The starting design is a nanobody (VHH) of 118 residues that sits against a lysozyme from Burkholderiales, reaching across several helices and the loops and strands beside them.

Target sequence: MKKSLTFKQKAGGAVLAASATLVGTVATWEGTEYVPYRDIVGVLTVCQGYTGPGIVPGKVYTKAECDQLLVQELTHHGQGVLKCTKVPLNQNQYDALVSFTYNVGVGAYCGSTLVRKLNQGDYTGACNELRRWVYAGGKRVQGLANRREAERSLCLKPMPLPEPAEVA

Starting design: DVQLVESGGGLVQPGGSLRLSCVASGFTVEFWRMGWVRQAPGKGLEWVSEITYHGRTAYADSVKGRFAISRDNAKNTLYLQMNRLKPEDTAVYYCARGEGPRGGYDYAGQGTQVTVSS

Computed backbone of the complex, before any changes:
């Protein structure tokens, strides 16, 4: 298997990108705040947790604006996933791992047993590692467990006939 | 083991500059959201600045335009350049690692004292 396949979506040579389904799914799990707020540490935040430059305090953001920021953030997280992943991913695996990484961060993804199993070619074992990521503050959180099961199911899902992906 | 070691603090006159360093071990700084928080005498923790995985920076209003966060991924080191220092910048400064891509921080170093005084 060639190294270049790590940065391409399947044999068509396309670059892996967040699917429209991934954008919608992550927006559902993260929720959307259309008016900027300061998080628990004082960081200005909007939409699905966007904290980058250009946030206008007091502005009411539109769904389209939030979707564009989310696509941008998912792209950055996807680059992190691919940087640490040395084996090819199909679109379902990519979407699942990017959704997971958006929640836990690139550092946690790259240092995980999931990635070690994945890079050894154990795709099924890697997908199953998602079950372990259900704790916050040392306590099991049912909402995380629900999300991890959805991500694991997607990670394990056989690749269907493709639909055209909408990329912003 | 995750460790963060801050250095570069000291006594400086108002208007002066300092550069803080934070050497990380047990993880790769490049892949983590990293930040600086500070604690003035008798006060709670105050967020100062952060840098994301992809290099975007953010600052508290009180330091914007005066402080600059950066990193050297080859040295696994985070920096805070502090210019035009004011007495209200007097605090212990902690380097911190983000708990995830957003939200709070889960590890911090021992801190380095910055004192801005005539």
């Amino acid at each position: 298997m060639k190294k270049s396949l790590t940065f391409k979506q399947k044999a068509g040579g396309a670059v892996l990108a967040a699917s429209a389904t991934l954008v919608g799914t992550v927006a559902t799990w993260e929720g959307t705040e259309y008016v900027p707020y300061r998080d628990i540490v004082g960081v200005l935040t909007v939409c699905q947790g966007y904290t980058g430059p250009g946030i206008v305090p007091g502005k009411v953001y539109t769904k389209a604006e939030c979707d564009q920021l989310l696509v941008q953030e998912l792209t950055h997280h996807g680059q992190g996933v691919l940087k640490c992943t040395k084996v090819p991913l199909n679109q379902n695996q990519y979407d699942a791992l990017v959704s997971f990484t958006y929640n836990v961060g690139v550092g946690a993804y790259c240092g995980s047993t999931l990635v070690r199993k994945l890079n050894q070619g154990d795709y099924t074992g890697a997908c199953n590692e998602l079950r372990r990521w259900v704790y916050a503050g040392g306590k099991r959180v049912q909402g995380l467990a629900n999300r991890r099961e959805a991500e694991r199911s997607l990670c394990l899902k056989p690749m269907p006939l493709p639909e055209p992906a909408e990329v912003a | 083991d995750v460790q963060l070691v801050e250095s570069g603090g000291g006594l400086v006159q108002p208007g002066g500059s300092l550069r803080l360093s934070c050497v990380a071990s047990g993880f790769t700084v490049e892949f983590w959201r990293m930040g600086w928080v500070r604690q003035a005498p008798g006060k709670g923790l105050e967020w100062v600045s952060e840098i994301t995985y992809h290099g975007r920076t953010a600052y508290a209003d009180s330091v914007k335009g005066r402080f600059a966060i950066s990193r050297d991924n080859a040295k696994n080191t985070l920096y805070l350049q502090m210019n035009r220092l004011k007495p209200e910048d007097t605090a212990v400064y902690y380097c911190a690692r983000g708990e995830g891509p957003r939200g709070g921080y889960d590890y911090a170093g021992q801190g380095t004292q910055v004192t801005v005084s005539s």

All structures and binding outcomes here come from a prediction model, and none has been measured in an experiment. Residues are numbered sequentially along each chain, not by an antibody scheme.

In the binder's CDR1, E30, F31 and W32 meet the target helices around K83 and G107. In CDR2, Y53, H54 and R56 face the target helix carrying E73 and H76 and the loop around G52. Binder P101 and R102 lie against target residues Y102 to G105. To one side, binder W47 and Y105 rest on target V41, and binder D61 pairs with target R38. Each trial alters the current lead, the best design so far, and is compared with it.

The first trial makes the replacements F31I and E50Q. Binder F31 lies against target K83, C84, V106 and C110 and shares a backbone hydrogen bond with G107, while binder E50 only grazes target V43 and T51. The variant is predicted to bind far worse, and the model cannot place it reliably. A branched isoleucine may cover this patch less well than a flat ring, though E50Q could also contribute.

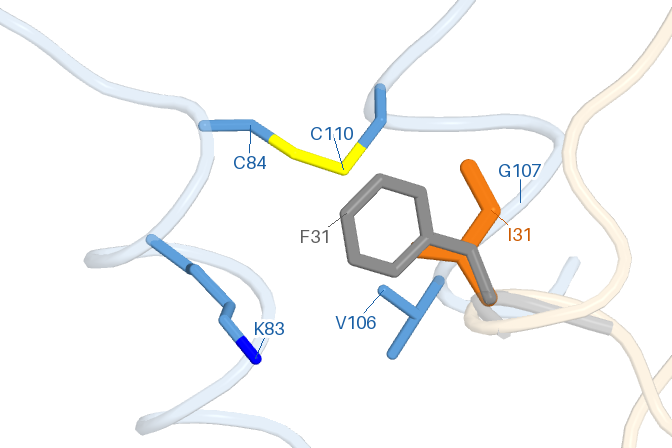
F31I laid onto the earlier pose, with the old side chain in gray, the new one in orange, and target K83, C84, V106 and C110 in blue. In every panel, a dashed line is a polar contact in that particular model; the text goes by what most predictions agree on, which may be fewer bonds.

Trial 2 combines P101S with G103A. The proline nestles against target N103, V104 and G105, and the glycine brushes target D39 and V41. By the model, this design is far less likely to bind. No dependable pose emerges to explain why, but proline restricts a backbone and glycine permits unusual turns, so either replacement could reshape the loop.

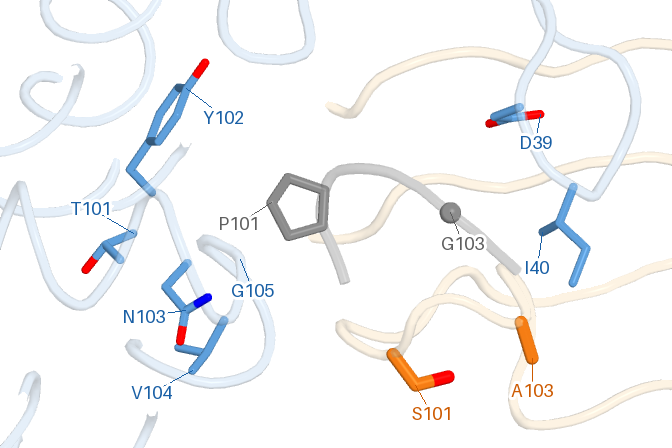
P101S and G103A laid onto the earlier pose, near target D39, N103, V104 and G105.

Trial 3 pairs P101S with R102H. Next to the proline's contact with target N103 to G105, binder R102 forms a salt bridge with the target's E30, touches its G49 and Y102, and hydrogen-bonds to that tyrosine's backbone. Predicted binding is worse, and the placement is uncertain. Histidine is shorter than arginine and mostly uncharged, so it would probably struggle to keep the salt bridge.

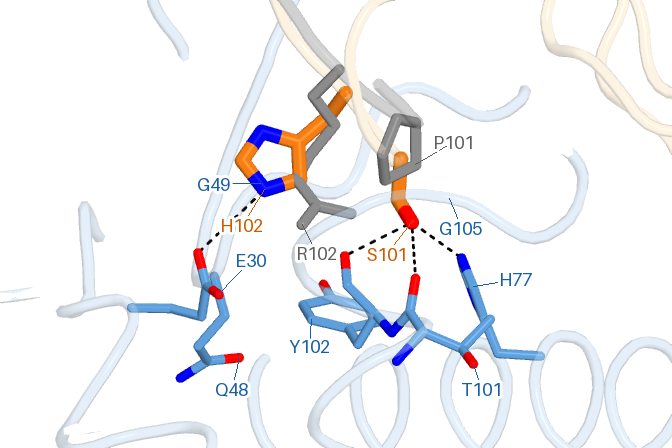
P101S and R102H beside target E30, G49, Y102 and G105.

Trial 4 makes R56Y and A58H in CDR2. Binder R56 rests on target G52 and P53 and forms a salt bridge with E73, while the small A58 hardly reaches target T51. This variant is predicted to bind far better and becomes the current lead. Y56 spreads along target Y50, T51, G52 and P53, and both touches and hydrogen-bonds to E73. H58 meets target V43 and T51 and hydrogen-bonds to the T51 backbone. Fuller coverage of this loop seems to outweigh the lost salt bridge, although the credit cannot be divided between the replacements.

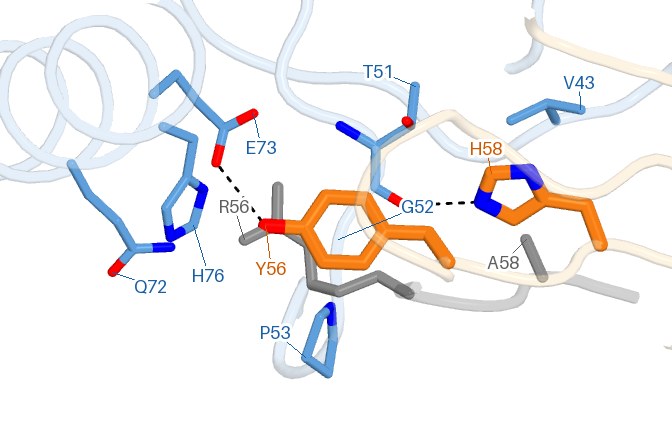
R56Y and A58H with target V43, T51, G52, P53 and E73.

Trial 5 introduces P101V and R102E, changing the proline that lies on target N103 to G105 and the arginine that pairs with target E30. The result is far less likely to bind, by the model, and has no convincing pose. A plausible cause is repulsion between the new glutamate and the target's, perhaps compounded by a looser loop.

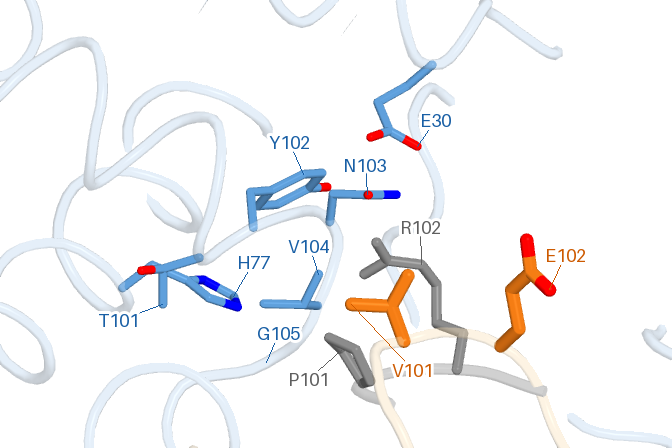
P101V and R102E near target E30, Y102, N103 and V104.

In trial 6, F31Y adds a hydroxyl to the ring on target K83, C84, V106 and C110, and P101Y replaces the proline beside target N103 to G105. The model predicts far worse binding. Y31 keeps the phenylalanine's contacts, but Y101 takes new partners, lying against target H77 and Y102 and hydrogen-bonding to E73. This shift makes position 101 the likelier culprit, and suggests that a new hydrogen bond need not compensate for a lost fit.

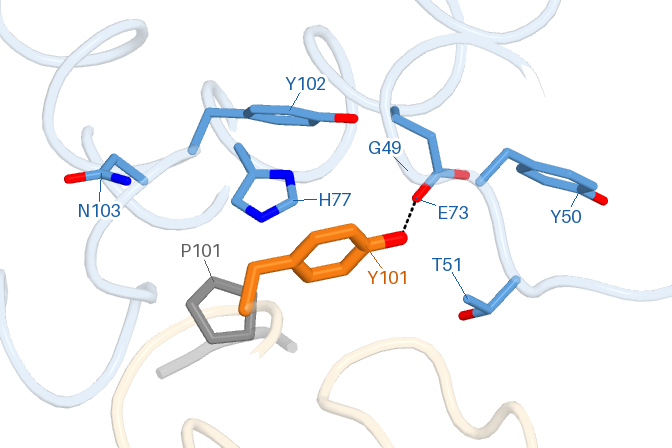
P101Y among target E73, H77, Y102 and N103.

Trial 7 puts serine at two sites, through Y56S and P101S. The tyrosine covers target Y50 to P53 and bonds to E73, and the proline contacts target N103 to G105. Binding is far less likely, by the model, which finds no settled arrangement. Serine presumably supplies neither the ring's broad surface nor the proline's stiffness.

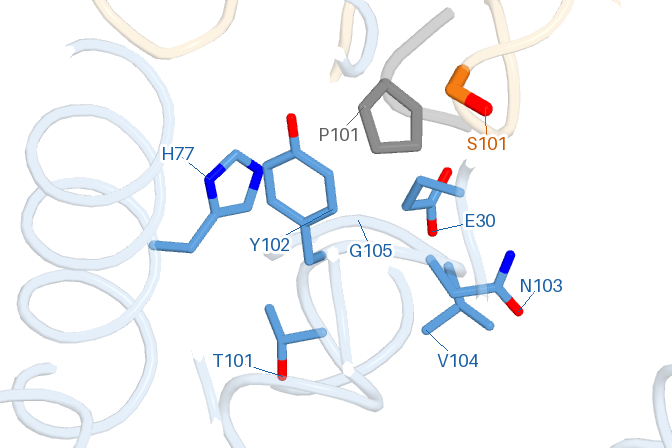
P101S laid onto the earlier pose, beside target N103, V104 and G105.

Trial 8 tests E30W with P101Y. Binder E30 makes a salt bridge to target K83, while P101 sits against target N103 to G105. The pair is predicted to bind far worse and yields no trustworthy contacts. Losing the charge pair may matter, but P101Y also features in trial 6, so the tryptophan need not be responsible.

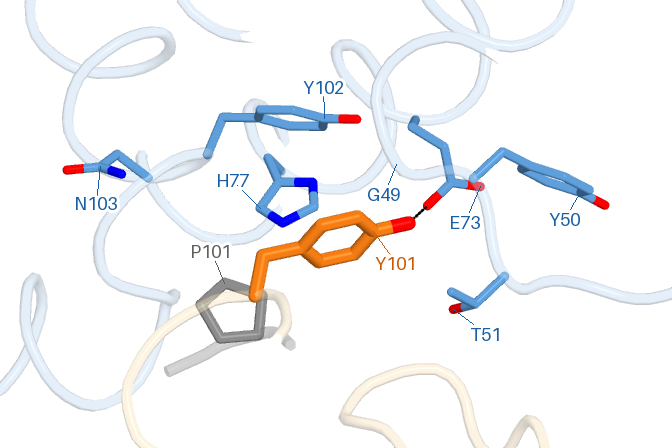
P101Y with target G49, E73, H77 and Y102.

Trial 9 makes Y56N and G100N. Binder Y56 spans target Y50 to P53 and E73, whereas G100 just skims target V104. By the model, the variant is far less likely to bind, and its position is unresolved. Asparagine can form hydrogen bonds but probably cannot match the ring's coverage, and a side chain at 100 may also crowd the loop.

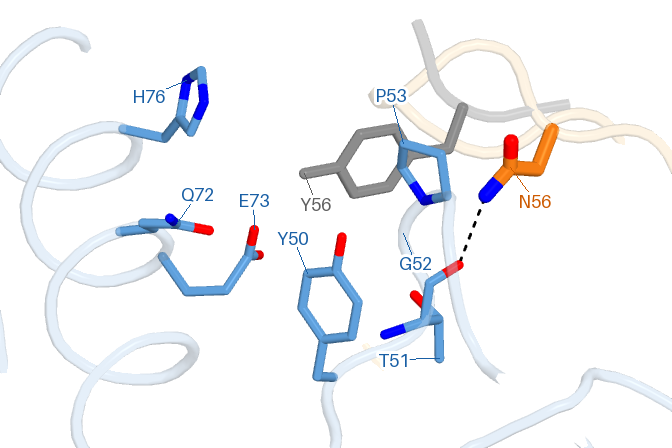
Y56N facing target Y50, T51, G52, P53 and E73.

Trial 10 changes two CDR2 neighbours, with Y53F and H54N. In the current lead, Y53 touches target G80 and V106, and H54 leans on target H76 and H77. Predicted binding is better, and both replacements are carried forward. F53 keeps target V106 and now lies against H76 and H77, while N54 touches and hydrogen-bonds to target H76. Removing the hydroxyl and shrinking the neighbour may together let the ring settle against the histidines.

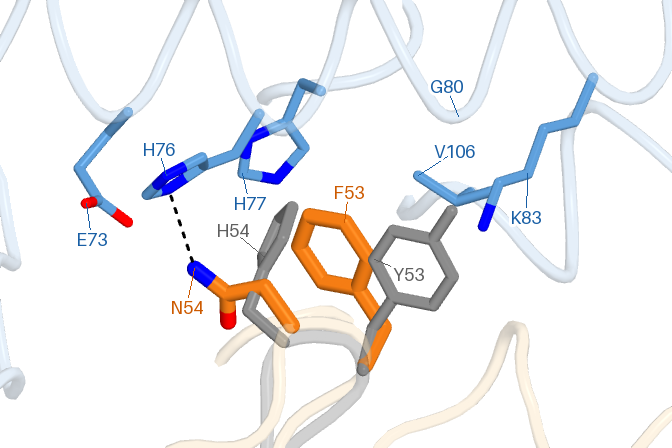
Y53F and H54N with target H76, H77, G80 and V106.

Trial 11 brings in aspartate twice, as E50D and N54D. Binder E50 makes only glancing contact with target V43, and N54 holds its hydrogen bond to target H76. Predicted binding is essentially unchanged, so the current lead stays. D50 has no lasting partner on the target. D54 keeps the H76 bond but puts a negative charge near target E73. Elsewhere, binder Y56 loses target T51, and binder R102 loses its bond to the target Y102 backbone. These apparent costs seem to be small or offset.

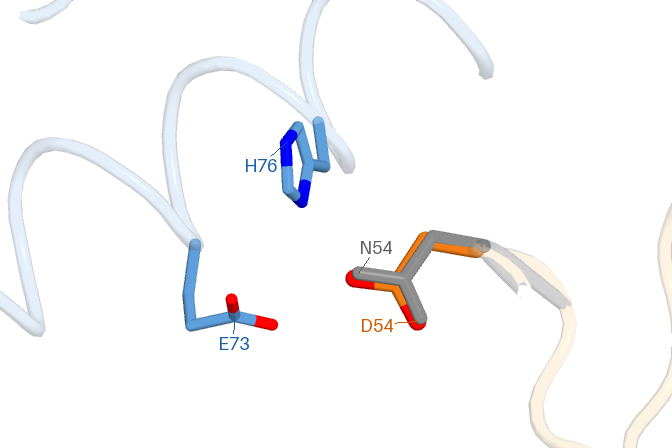
N54D beside target E73 and H76.

Trial 12 makes E30L and Y56W. Binder E30 pairs with target K83, and Y56, lying along target Y50 to P53, now hydrogen-bonds to both Q72 and E73. The variant is predicted to bind worse. L30 finds no steady contact, and W56 covers the same residues as tyrosine without its hydrogen bonds. The loss of polar interactions at one or both sites is the likely reason.

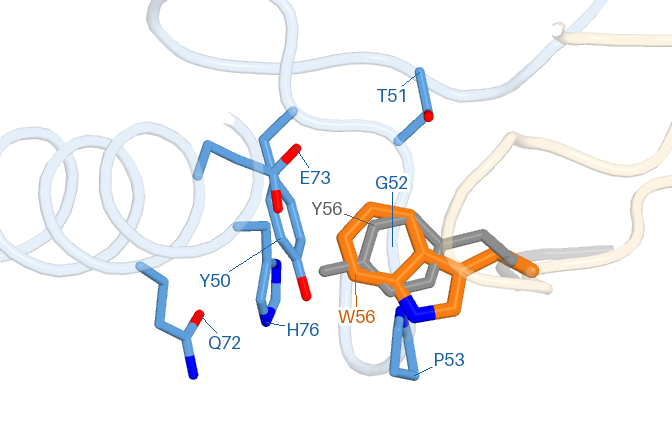
Y56W against target Y50 to P53, Q72 and E73.

Trial 13 combines F53Y with H58F. Binder F53 contacts target H76, H77 and V106, while H58 touches target V43 and T51 and bonds to the T51 backbone. The model rates this design far less likely to bind and gives it no reliable pose. Earlier leads accommodate tyrosine at 53, so suspicion falls more on F58, which cannot make histidine's side-chain hydrogen bond, though it is not tested alone.

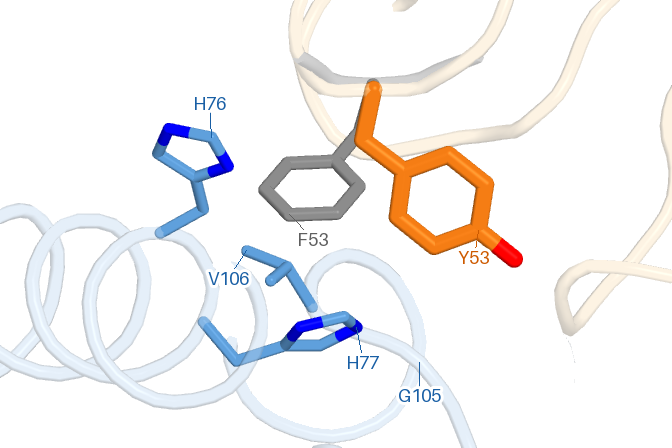
F53Y laid onto the earlier pose, near target H76, H77 and V106.

Trial 14 replaces two rings, through W32Y and F53S. Binder W32 rests on target G107 and A108, and F53 bridges target H76, H77 and V106. The prediction is for worse binding. Y32 stays on target G107 and gains a hydrogen bond to its backbone but loses A108, while S53 scarcely reaches target H76. The added bond apparently does not repay the lost packing.

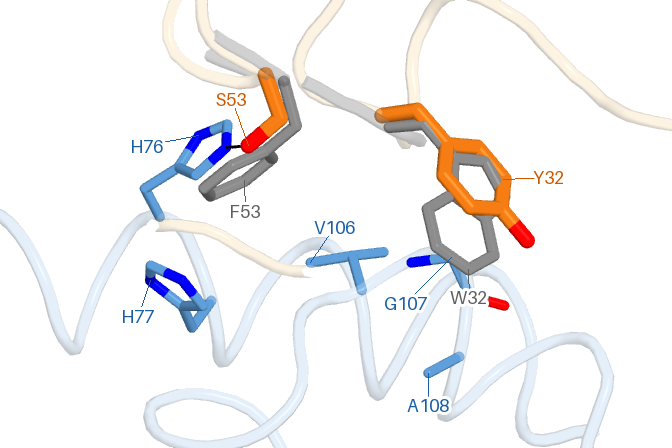
W32Y and F53S with target H76, H77, V106, G107 and A108.

Trial 15 makes T52H and F53Q. The threonine lightly touches target T51, and the phenylalanine lies on target H76, H77 and V106. Together the replacements leave the design far less likely to bind, by the model. H52 still only brushes target T51, and Q53 retains just V106. Binder Y56 also loses its packing against target Y50, T51 and E73, which suggests that the disturbance spreads along CDR2.

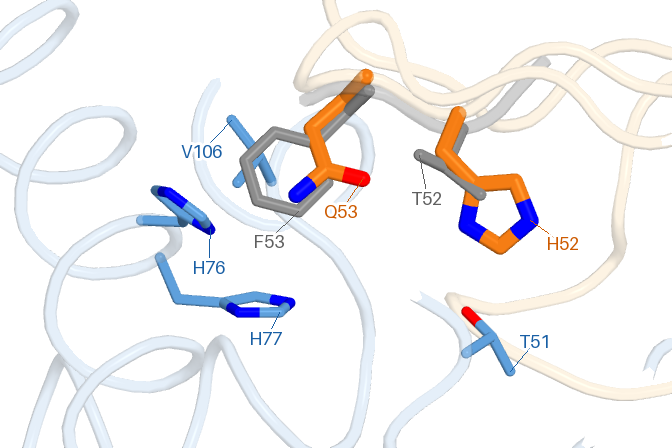
F53Q and T52H near target T51, H76, H77 and V106.

In trial 16, T52S trims the residue that grazes target T51, and N54F replaces the asparagine bonded to target H76. This design is predicted to bind worse. S52 has no stable contact, and F54 lies on target H76 and H77 without a hydrogen bond. Binder F53 gives up those histidines and picks up target G80, while Y56 loses target Y50. The adjacent phenylalanines appear to compete for one surface.

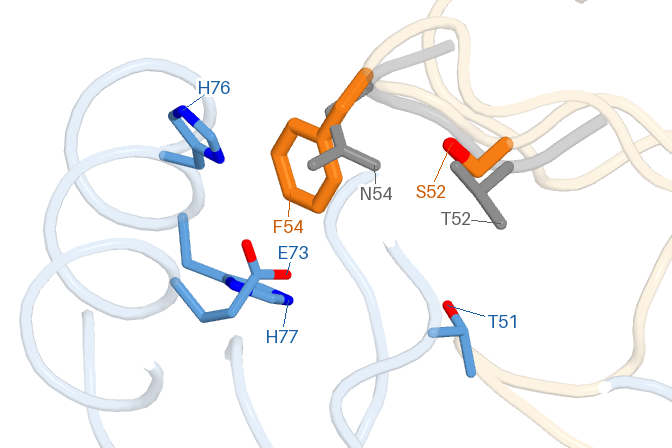
N54F and T52S beside target T51, E73, H76 and H77.

Trial 17 pairs E50D with N54S. Binder E50 is at the edge of contact with target V43, and N54 touches and bonds to target H76. The variant is more likely to bind, by the model, and becomes the current lead. S54 stays against target H76 and hydrogen-bonds to both it and E73. D50 makes no steady contact, and binder R102 loses its bond to the target Y102 backbone. The trial 11 variant differs only at 54, so serine is favored over aspartate here, probably because its hydroxyl can donate a bond to E73, which a carboxylate would repel. The effect of E50D itself is unknown.

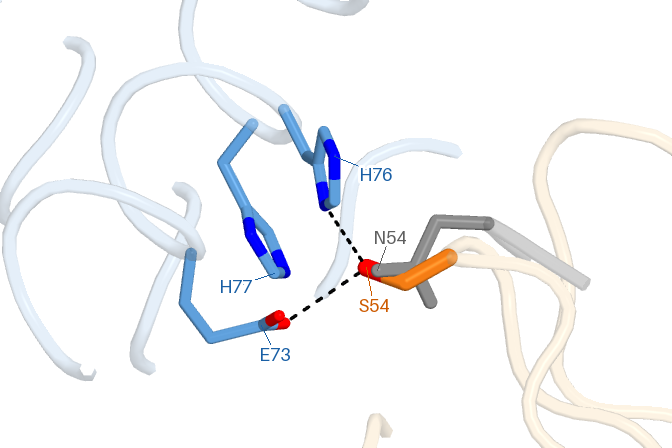
N54S with target E73, H76 and H77.

This last variant is the best of the series. It carries E50D, Y53F, H54S, R56Y and A58H, has a confidently modelled interface, and is predicted to bind far better than the start.

Final design: DVQLVESGGGLVQPGGSLRLSCVASGFTVEFWRMGWVRQAPGKGLEWVSDITFSGYTHYADSVKGRFAISRDNAKNTLYLQMNRLKPEDTAVYYCARGEGPRGGYDYAGQGTQVTVSS

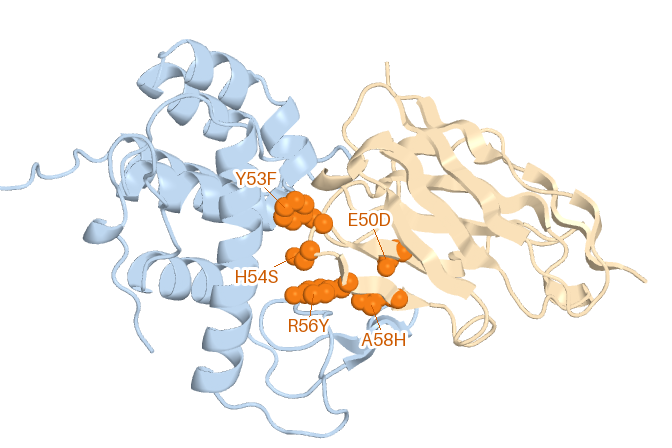
The final complex, with the target in pale blue, the binder in pale orange, and side chains that differ from the start as orange spheres.

Against this target, the predictions favor a CDR2 that combines aromatic packing with well-placed hydrogen bonds. That means phenylalanine at binder position 53 for target H76, H77 and V106, and a small, neutral, polar residue at 54, best of all serine, for target E73 and H76. Tyrosine at 56 covers the target loop from Y50 to P53 while bonding to Q72 and E73, and histidine at 58 reaches the target T51 backbone.

The predictions also favor keeping binder E30 opposite target K83, F31 on the patch around target C84 and V106, W32 over target G107 and A108, and W47 on target V41 and V43. Binder P101, R102 and their flanking glycines are best left alone. Every variant that changes them is predicted to bind worse, although always with two replacements at once, and R102 ends up bonded to target Y37 instead of its original partners. The changes to avoid, by the model, are trading interface rings for small or flexible side chains, placing a second bulky hydrophobic ring at 54, and giving up the hydrogen-bonding groups at 56 and 58.